The target is the FKBP-type PPIase domain of trigger factor from Francisella tularensis subsp. novicida.

Target sequence: DDKVTIDFVGKKDGEAFEGGTANDTDVIIGSGQMIPGFEDGIIGMKKGEQKTITVTFPQDYQNKDLAGAETTFDITVKKIQQAELP

Starting minibinder sequence: SLSRRERLKILAQQIGDIVLDFVEAVERGEKISDKEIEERVDRIISHVRKFTGNEKVVEHIRERIRDILKSGGKAYQIRLGYIIAVLRKAN

A model of the two together, with the target as the first chain:
Amino acid sequence: DDKVTIDFVGKKDGEAFEGGTANDTDVIIGSGQMIPGFEDGIIGMKKGEQKTITVTFPQDYQNKDLAGAETTFDITVKKIQQAELP
Amino acid sequence: SLSRRERLKILAQQIGDIVLDFVEAVERGEKISDKEIEERVDRIISHVRKFTGNEKVVEHIRERIRDILKSGGKAYQIRLGYIIAVLRKAN
Repeated sequence: DDKVTIDFVGKKDGEAFEGGTANDTDVIIGSGQMIPGFEDGIIGMKKGEQKTITVTFPQDYQNKDLAGAETTFDITVKKIQQAELP
Repeated sequence: SLSRRERLKILAQQIGDIVLDFVEAVERGEKISDKEIEERVDRIISHVRKFTGNEKVVEHIRERIRDILKSGGKAYQIRLGYIIAVLRKAN
């Protein structure tokens, strides 16, 4: 359950889409906050690392341009805070 | 009668409309109080409850919607995508 602070830009067909970009966003790995595949894609990334991941929006999503669409997210890891054991 | 997939699409539209309206208000510079945020959360949850009786799912979604609205809609597309994916699997 590490906490990762990231910047990211979501793109469809090479173009950033509204509501898919964020800076200095904390993601707790395993918490269930982002579309499926997103958190899995940042597992193993190190501080300062940049990676492009591919995720697909649910078929039933309300935005017709995104529903079922394959998108990419350019991710930059800013900080990693390791979870302590219970 | 409507299929579960059709009901989910309707629910997704209902959730999306409320969130998008909020995001657009924030983008116009409107200040939206905590009470107004909770009103929107409650409206969304009233629709979610019509789709599923699983109270654990309902409360999880309530928290995720509140997170979206409290942030001013930060990254709302990918956060809503998660919510729809959860609802697709719920029952």

All structures here are predicted, and every verdict on binding is computed from them rather than measured.

The first design gives the binder phenylalanine in place of Gly16 and leucine in place of Ile78, and the modelled interface is about as good as before. Phe16 reaches the target's Gln62 and Asn63, while Leu78 keeps isoleucine's hydrophobic partners, target Phe8, Met34, Ile35, Phe38 and Phe73. The added contact brings no net benefit, so the starting sequence remains the incumbent, the best design so far and the one on which changes are made.

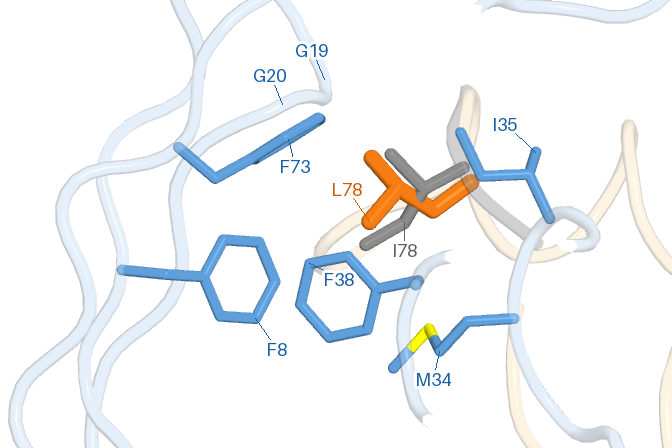
Leucine (orange) in place of binder Ile78 (gray), with target residues including Phe8, Met34, Ile35 and Phe73 in blue. Each close-up shows one of several predicted models, with close polar atoms joined by dashes; the text follows the consensus of the predictions, so the two can differ.

Valine in place of Arg64, with aspartate in place of Tyr82, is predicted to impair binding severely. The tyrosine lies against target Gly32, Gln33 and Met34 and hydrogen-bonds to the Gly32 backbone. Aspartate loses Gly32 and brings a charge beside the nonpolar Met34 and Ile35. That probably matters more than position 64, which only grazes the target.

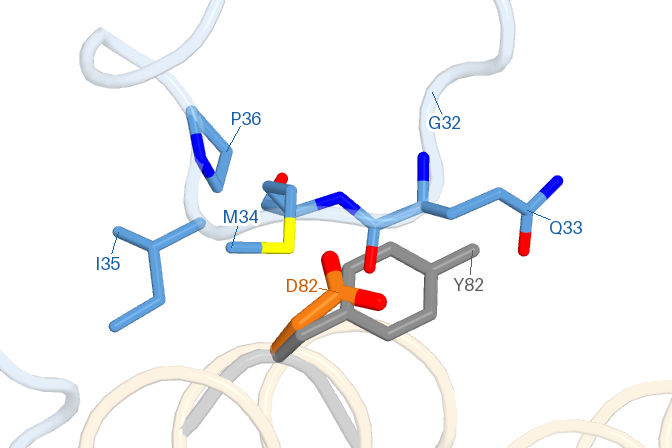
Aspartate in place of binder Tyr82, beside target Gly32 through Pro36.

With threonine in place of Tyr82 and valine in place of Ala85, the modelled interface deteriorates sharply. The binder can no longer be placed reliably, so there are no new contacts to interpret. Losing the aromatic ring or crowding target Pro36, where Ala85 rests, could each contribute.

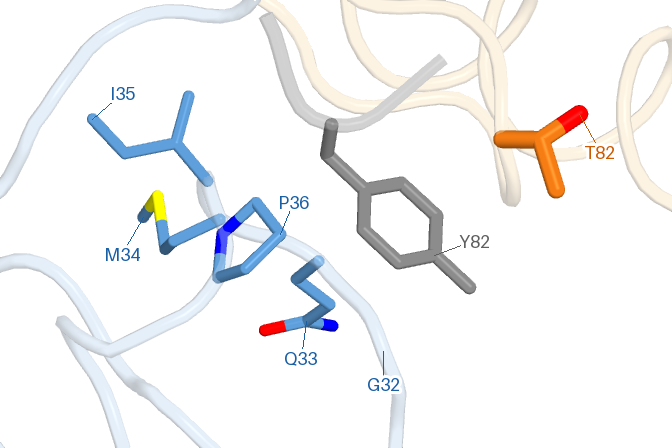
Threonine in place of binder Tyr82, overlaid on the incumbent's pose beside target Gly32 through Pro36.

Lysine in place of Glu27 and valine in place of Ile78 are together predicted to improve binding. Glu27 sits near a like charge, target Glu18, and lysine turns that repulsion into a salt bridge. Valine gives up target Phe8 but keeps the other hydrophobic partners and the backbone hydrogen bond with Ile35. The charge reversal is a plausible cause, though it is not tested alone. Both changes enter the incumbent.

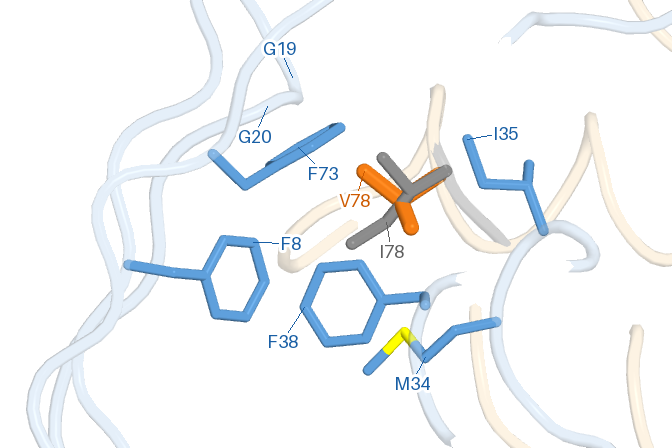
Valine in place of binder Ile78, among target Phe8, Met34, Ile35, Phe38 and Phe73.

Tyrosine in place of Arg5 and tryptophan in place of Ile84 leave predicted binding essentially unchanged. Position 5 trades a salt bridge with target Asp60 for a hydrogen bond and packing. Tryptophan, despite its size, touches the same target residues as isoleucine: Pro58, Asp60 and Tyr61. Neither change is kept.

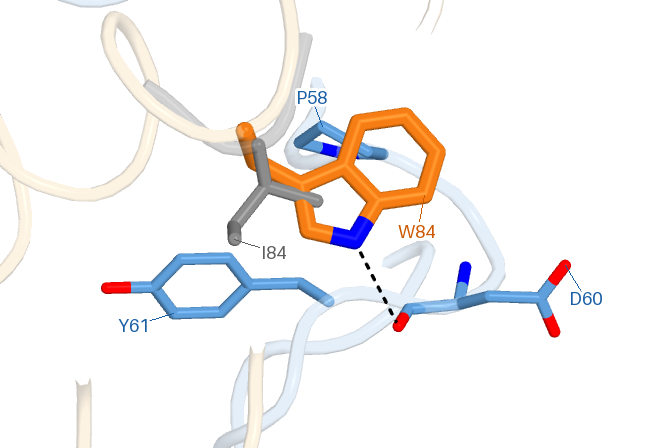
Tryptophan in place of binder Ile84, with target Pro58, Asp60 and Tyr61.

The next design has leucine in place of His60 and arginine in place of Gly81, and the modelled interface deteriorates greatly. Position 60 loses only a glancing contact. Gly81 faces target Ile35, Pro58 and Tyr61, whereas arginine stretches to Val55, Thr56 and Phe57. Meanwhile, binder Gln77 loses its hold on target Glu18 and Phe57, suggesting that the long side chain disturbs its neighbours.

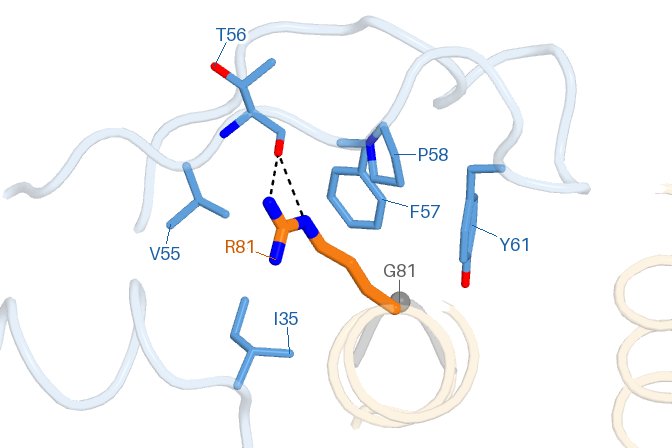
Arginine in place of binder Gly81, with target Ile35 and Val55 through Pro58.

Given proline in place of Arg64 and alanine in place of Gly81, the modelled interface improves. Pro64 makes no lasting contact, but alanine's methyl group settles against target Ile35, Phe57, Pro58 and Tyr61, apparently filling a small gap. Alanine also generally suits a helix better than glycine does. Both changes are carried forward.

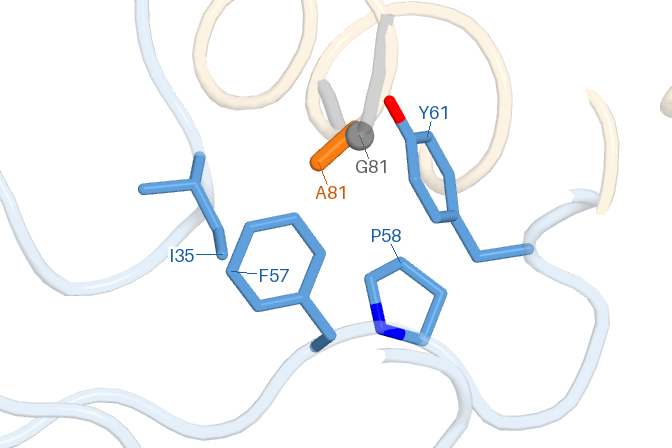
Alanine in place of binder Gly81, with target Ile35, Phe57, Pro58 and Tyr61.

Aspartate in place of Tyr82, now on its own, is predicted to impair binding heavily. It forms hydrogen bonds to the backbone of target Met34 and Ile35, but loses Gly32, and binder Val78 comes away from target Met34. New hydrogen bonds seem a poor return for removing a ring and partly burying a charge.

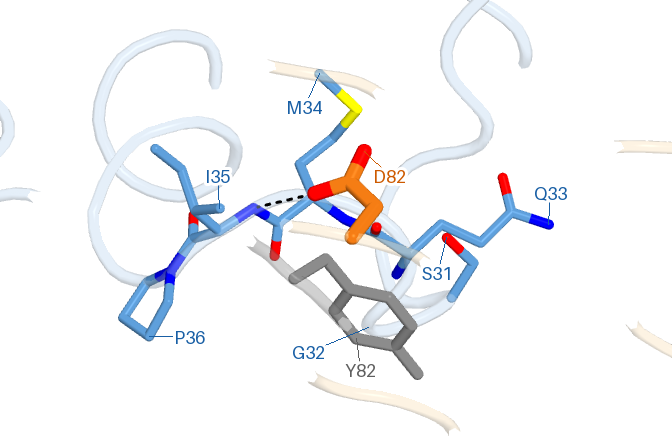
Aspartate in place of binder Tyr82, alongside target Ser31 through Pro36.

Tryptophan in place of Arg79 and tyrosine in place of Ile84 make the modelled interface deteriorate markedly. Both extend their reach, Trp79 to target Gln33 and Tyr84 to target Gln62. Elsewhere, however, binder Lys74 loses target Ala22 and Thr25, and binder Leu8 loses target Asp60. The bulky rings may shift how the whole binder sits.

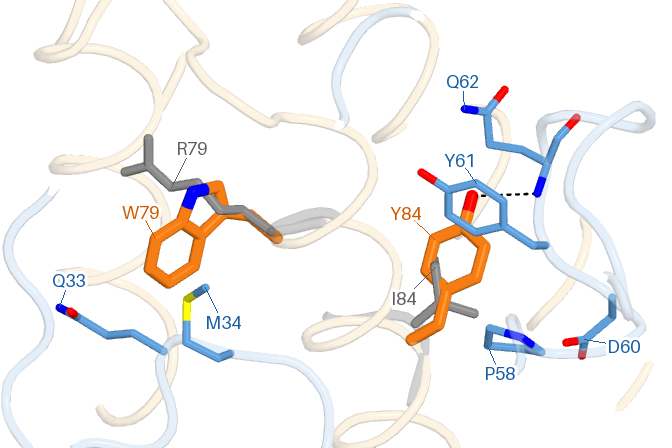
Tyrosine in place of binder Ile84 and tryptophan in place of Arg79, with target Gln33, Met34 and Asp60 through Gln62.

Arginine in place of Gln77, paired with methionine in place of Leu80, is predicted to impair binding greatly. Glutamine nestles among target Phe17, Phe57, Tyr61 and Leu66, with a side-chain hydrogen bond to Tyr61. Arginine keeps the backbone bonds but loses that one, along with the packing against Phe57 and Tyr61. Methionine touches target Tyr61 as leucine does, so suspicion falls mainly on position 77.

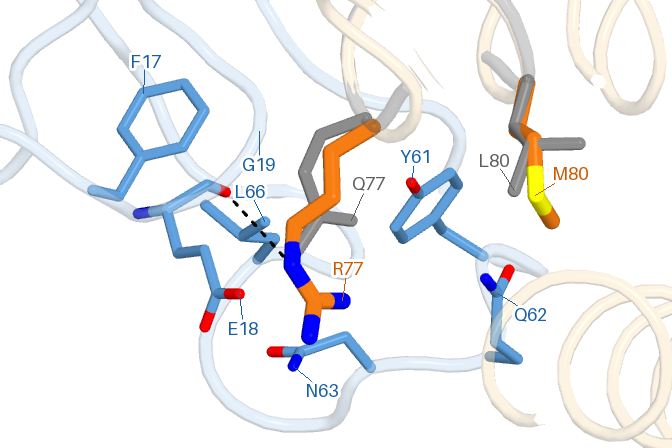
Arginine in place of binder Gln77 and methionine in place of Leu80, with target Phe17, Tyr61, Asn63 and Leu66.

When the binder takes arginine in place of Ala85 and lysine in place of Arg88, the modelled interface deteriorates steeply. Position 85 still meets target Pro36, and position 88 still forms a salt bridge with target Asp60, so the direct contacts explain little. Binder Lys9 and Ile84 lose some packing, which may reflect crowding by Arg85.

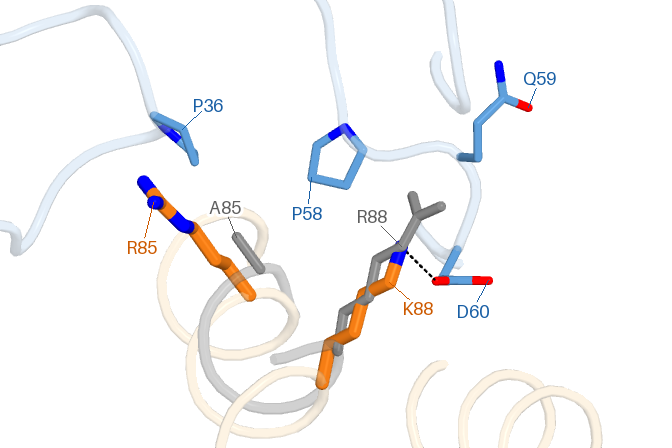
Arginine in place of binder Ala85 and lysine in place of Arg88, with target Pro36 and Pro58 through Asp60.

Arginine in place of Pro64, a return to the original residue, is predicted to improve binding. Arginine only brushes target Ser31, Gly32 and Gln33, and binder Tyr82 even loses its hydrogen bond to Gly32. The gain may instead come from relieving the binder's third helix of a proline. This design becomes the incumbent, and it isolates Ala81 as the helpful member of the earlier pair.

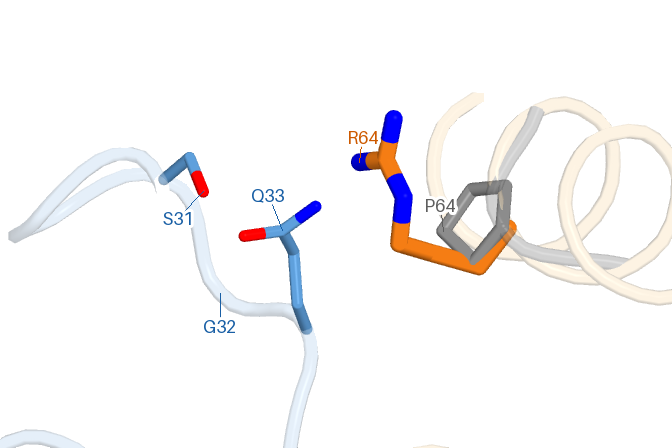
Arginine in place of binder Pro64, near target Ser31, Gly32 and Gln33.

With arginine in place of Lys9, the modelled interface holds level. The positive charge is preserved while contact with target Asp60 becomes fainter, suggesting that close packing here matters little. The incumbent keeps its lysine.

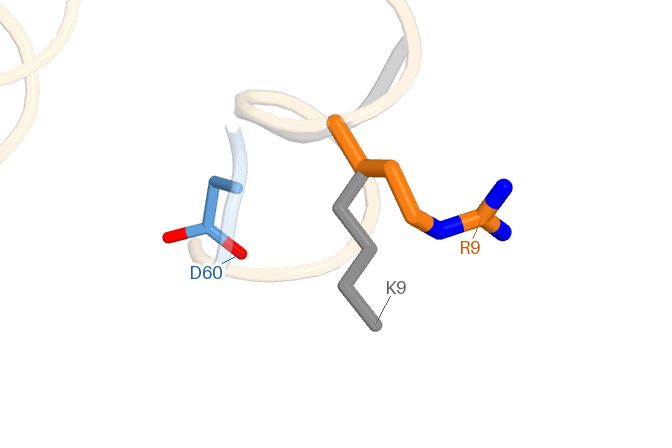
Arginine in place of binder Lys9, near target Asp60.

A design with arginine in place of Lys74 and phenylalanine in place of Tyr82 is predicted to impair binding. Arginine retains hydrogen bonds to target Asn23 and Thr25 and adds one to the Asp24 backbone, but no longer rests on Ala22. Phenylalanine covers the same target residues as tyrosine. The contacts do not reveal which change is responsible.

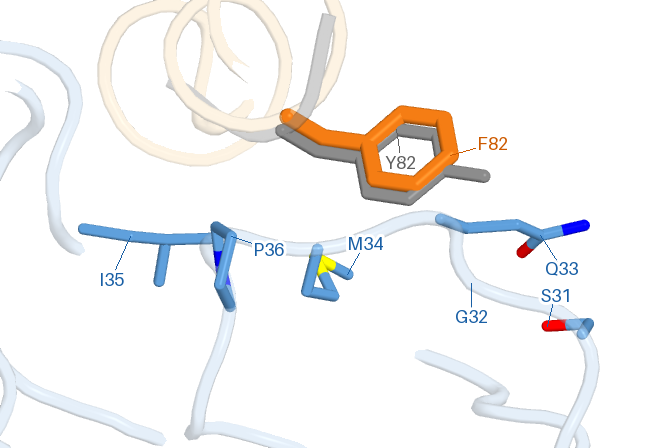
Phenylalanine in place of binder Tyr82, beside target Ser31 through Pro36.

Leucine in place of Gln77 and tryptophan in place of Tyr82 cause a large deterioration of the modelled interface. Leucine cannot make the side-chain hydrogen bond to target Tyr61 and also loses packing against Phe57 and Tyr61. Tryptophan finds new hydrophobic partners in target Phe8, Val27 and Phe38, but any benefit from them is outweighed in this pair.

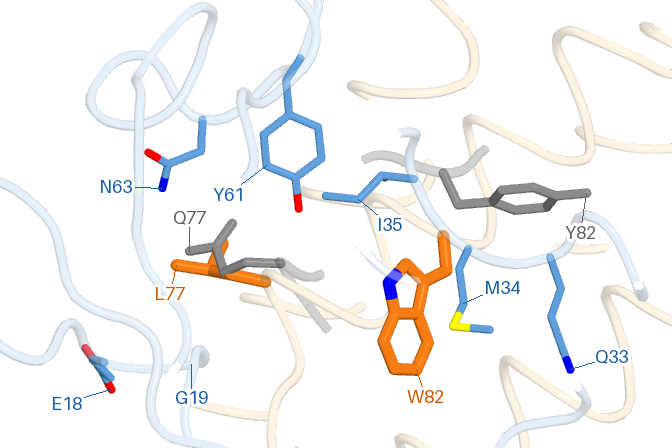
Leucine in place of binder Gln77 and tryptophan in place of Tyr82, with target Gly19, Gln33, Met34, Ile35 and Tyr61.

Methionine in place of Arg5, together with alanine in place of Lys74, is predicted to impair binding. Methionine still touches target Asp60 but cannot form the salt bridge. Alanine gives up all of lysine's contacts with target Ala22, Asn23 and Thr25. Either loss could account for the result.

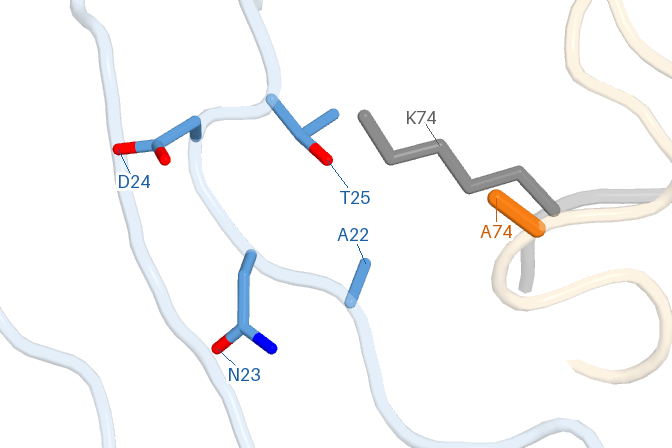
Alanine in place of binder Lys74, with target Ala22 through Thr25.

With leucine in place of both Arg64 and Ala75, the modelled interface deteriorates severely. Leu64 now rests against target Gln33, and Leu75 adds target Gly20, Thr21, Ala22 and Met34 to alanine's contact with Phe8. These gains do not explain the outcome, although position 75 may have too little room to hold leucine comfortably.

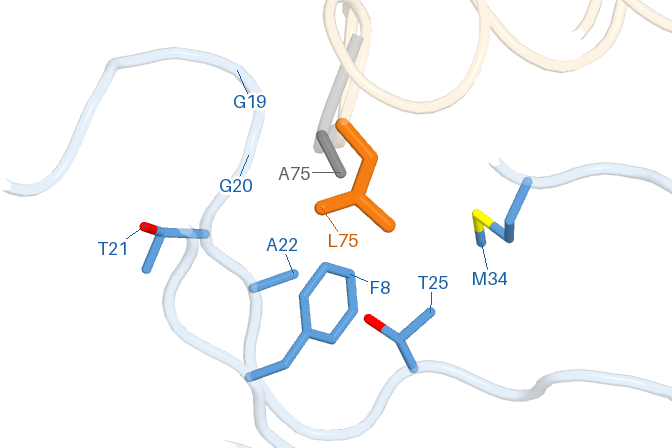
Leucine in place of binder Ala75, among target Phe8, Gly20, Thr21, Ala22 and Met34.

Leucine in place of Ile68 and aspartate in place of Gln77 make little difference to predicted binding. Position 68 has no consistent contact either way. Aspartate preserves glutamine's packing, including target Phe57 and Tyr61, and its side-chain hydrogen bond to Tyr61. A compact hydrogen-bond acceptor therefore seems to suit this site, even when charged. The incumbent stands.

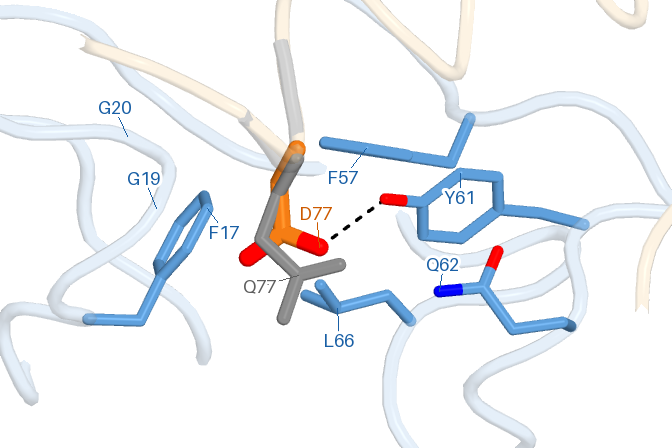
Aspartate in place of binder Gln77, among target Phe17, Gly19, Phe57, Tyr61 and Leu66.

Asparagine in place of Leu8 and isoleucine in place of Gln77 are predicted to impair binding drastically. Asparagine gains a hydrogen bond to target Asp60, while binder Arg5 loses its salt bridge there. Isoleucine loses packing against target Phe17, Tyr61 and Leu66, the bonds to the Glu18 and Gly19 backbone, and the side-chain bond to Tyr61. A branched, nonpolar residue probably fits this site poorly.

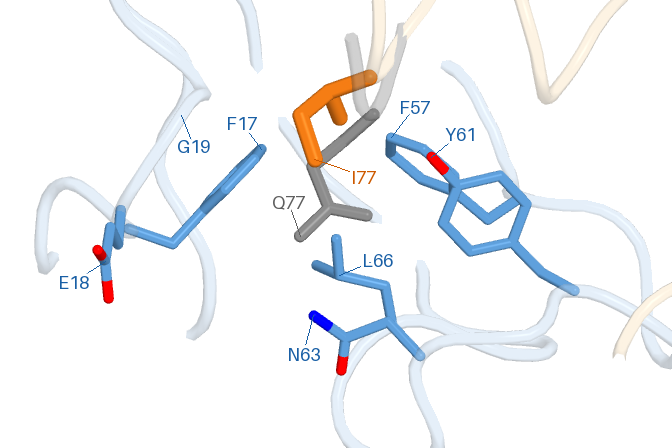
Isoleucine in place of binder Gln77, with target Phe17, Glu18, Gly19, Phe57 and Tyr61.

The best design overall carries lysine in place of Glu27, valine in place of Ile78 and alanine in place of Gly81. Together they are predicted to improve binding greatly over the start, and the interface is modelled with confidence.

Final sequence: SLSRRERLKILAQQIGDIVLDFVEAVKRGEKISDKEIEERVDRIISHVRKFTGNEKVVEHIRERIRDILKSGGKAYQVRLAYIIAVLRKAN

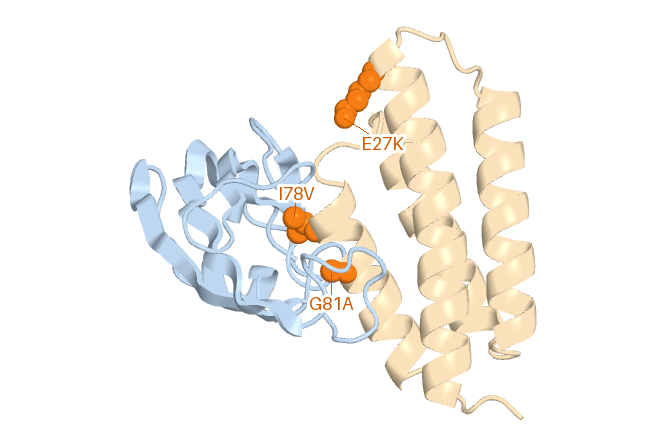
The final complex, with the target in pale blue, the binder in pale orange and the side chains that differ from the start as orange spheres.

The predictions favor a binder whose fourth helix and preceding loop carry the interface. Position 77 calls for a compact polar side chain, glutamine or aspartate, that hydrogen-bonds to target Tyr61 and packs against Phe57; designs with arginine, leucine or isoleucine there fare far worse. Position 78 takes an aliphatic residue against target Met34, Ile35 and Phe73, position 81 does best with a small alanine, and position 82 with tyrosine along target Gly32 to Met34. Around this core, the models favor binder Lys74 reaching target Asn23 and Thr25, and positive charges at binder positions 27 and 5 facing target Glu18 and Asp60, respectively.

The clearest things to avoid in the binder are aspartate at 82 and proline at 64. Larger residues at 75, 79, 81 and 85 also look unfavorable, though that evidence comes from paired changes. Across these models, a close fit that preserves neighbouring interactions counts for more than simply touching more of the target.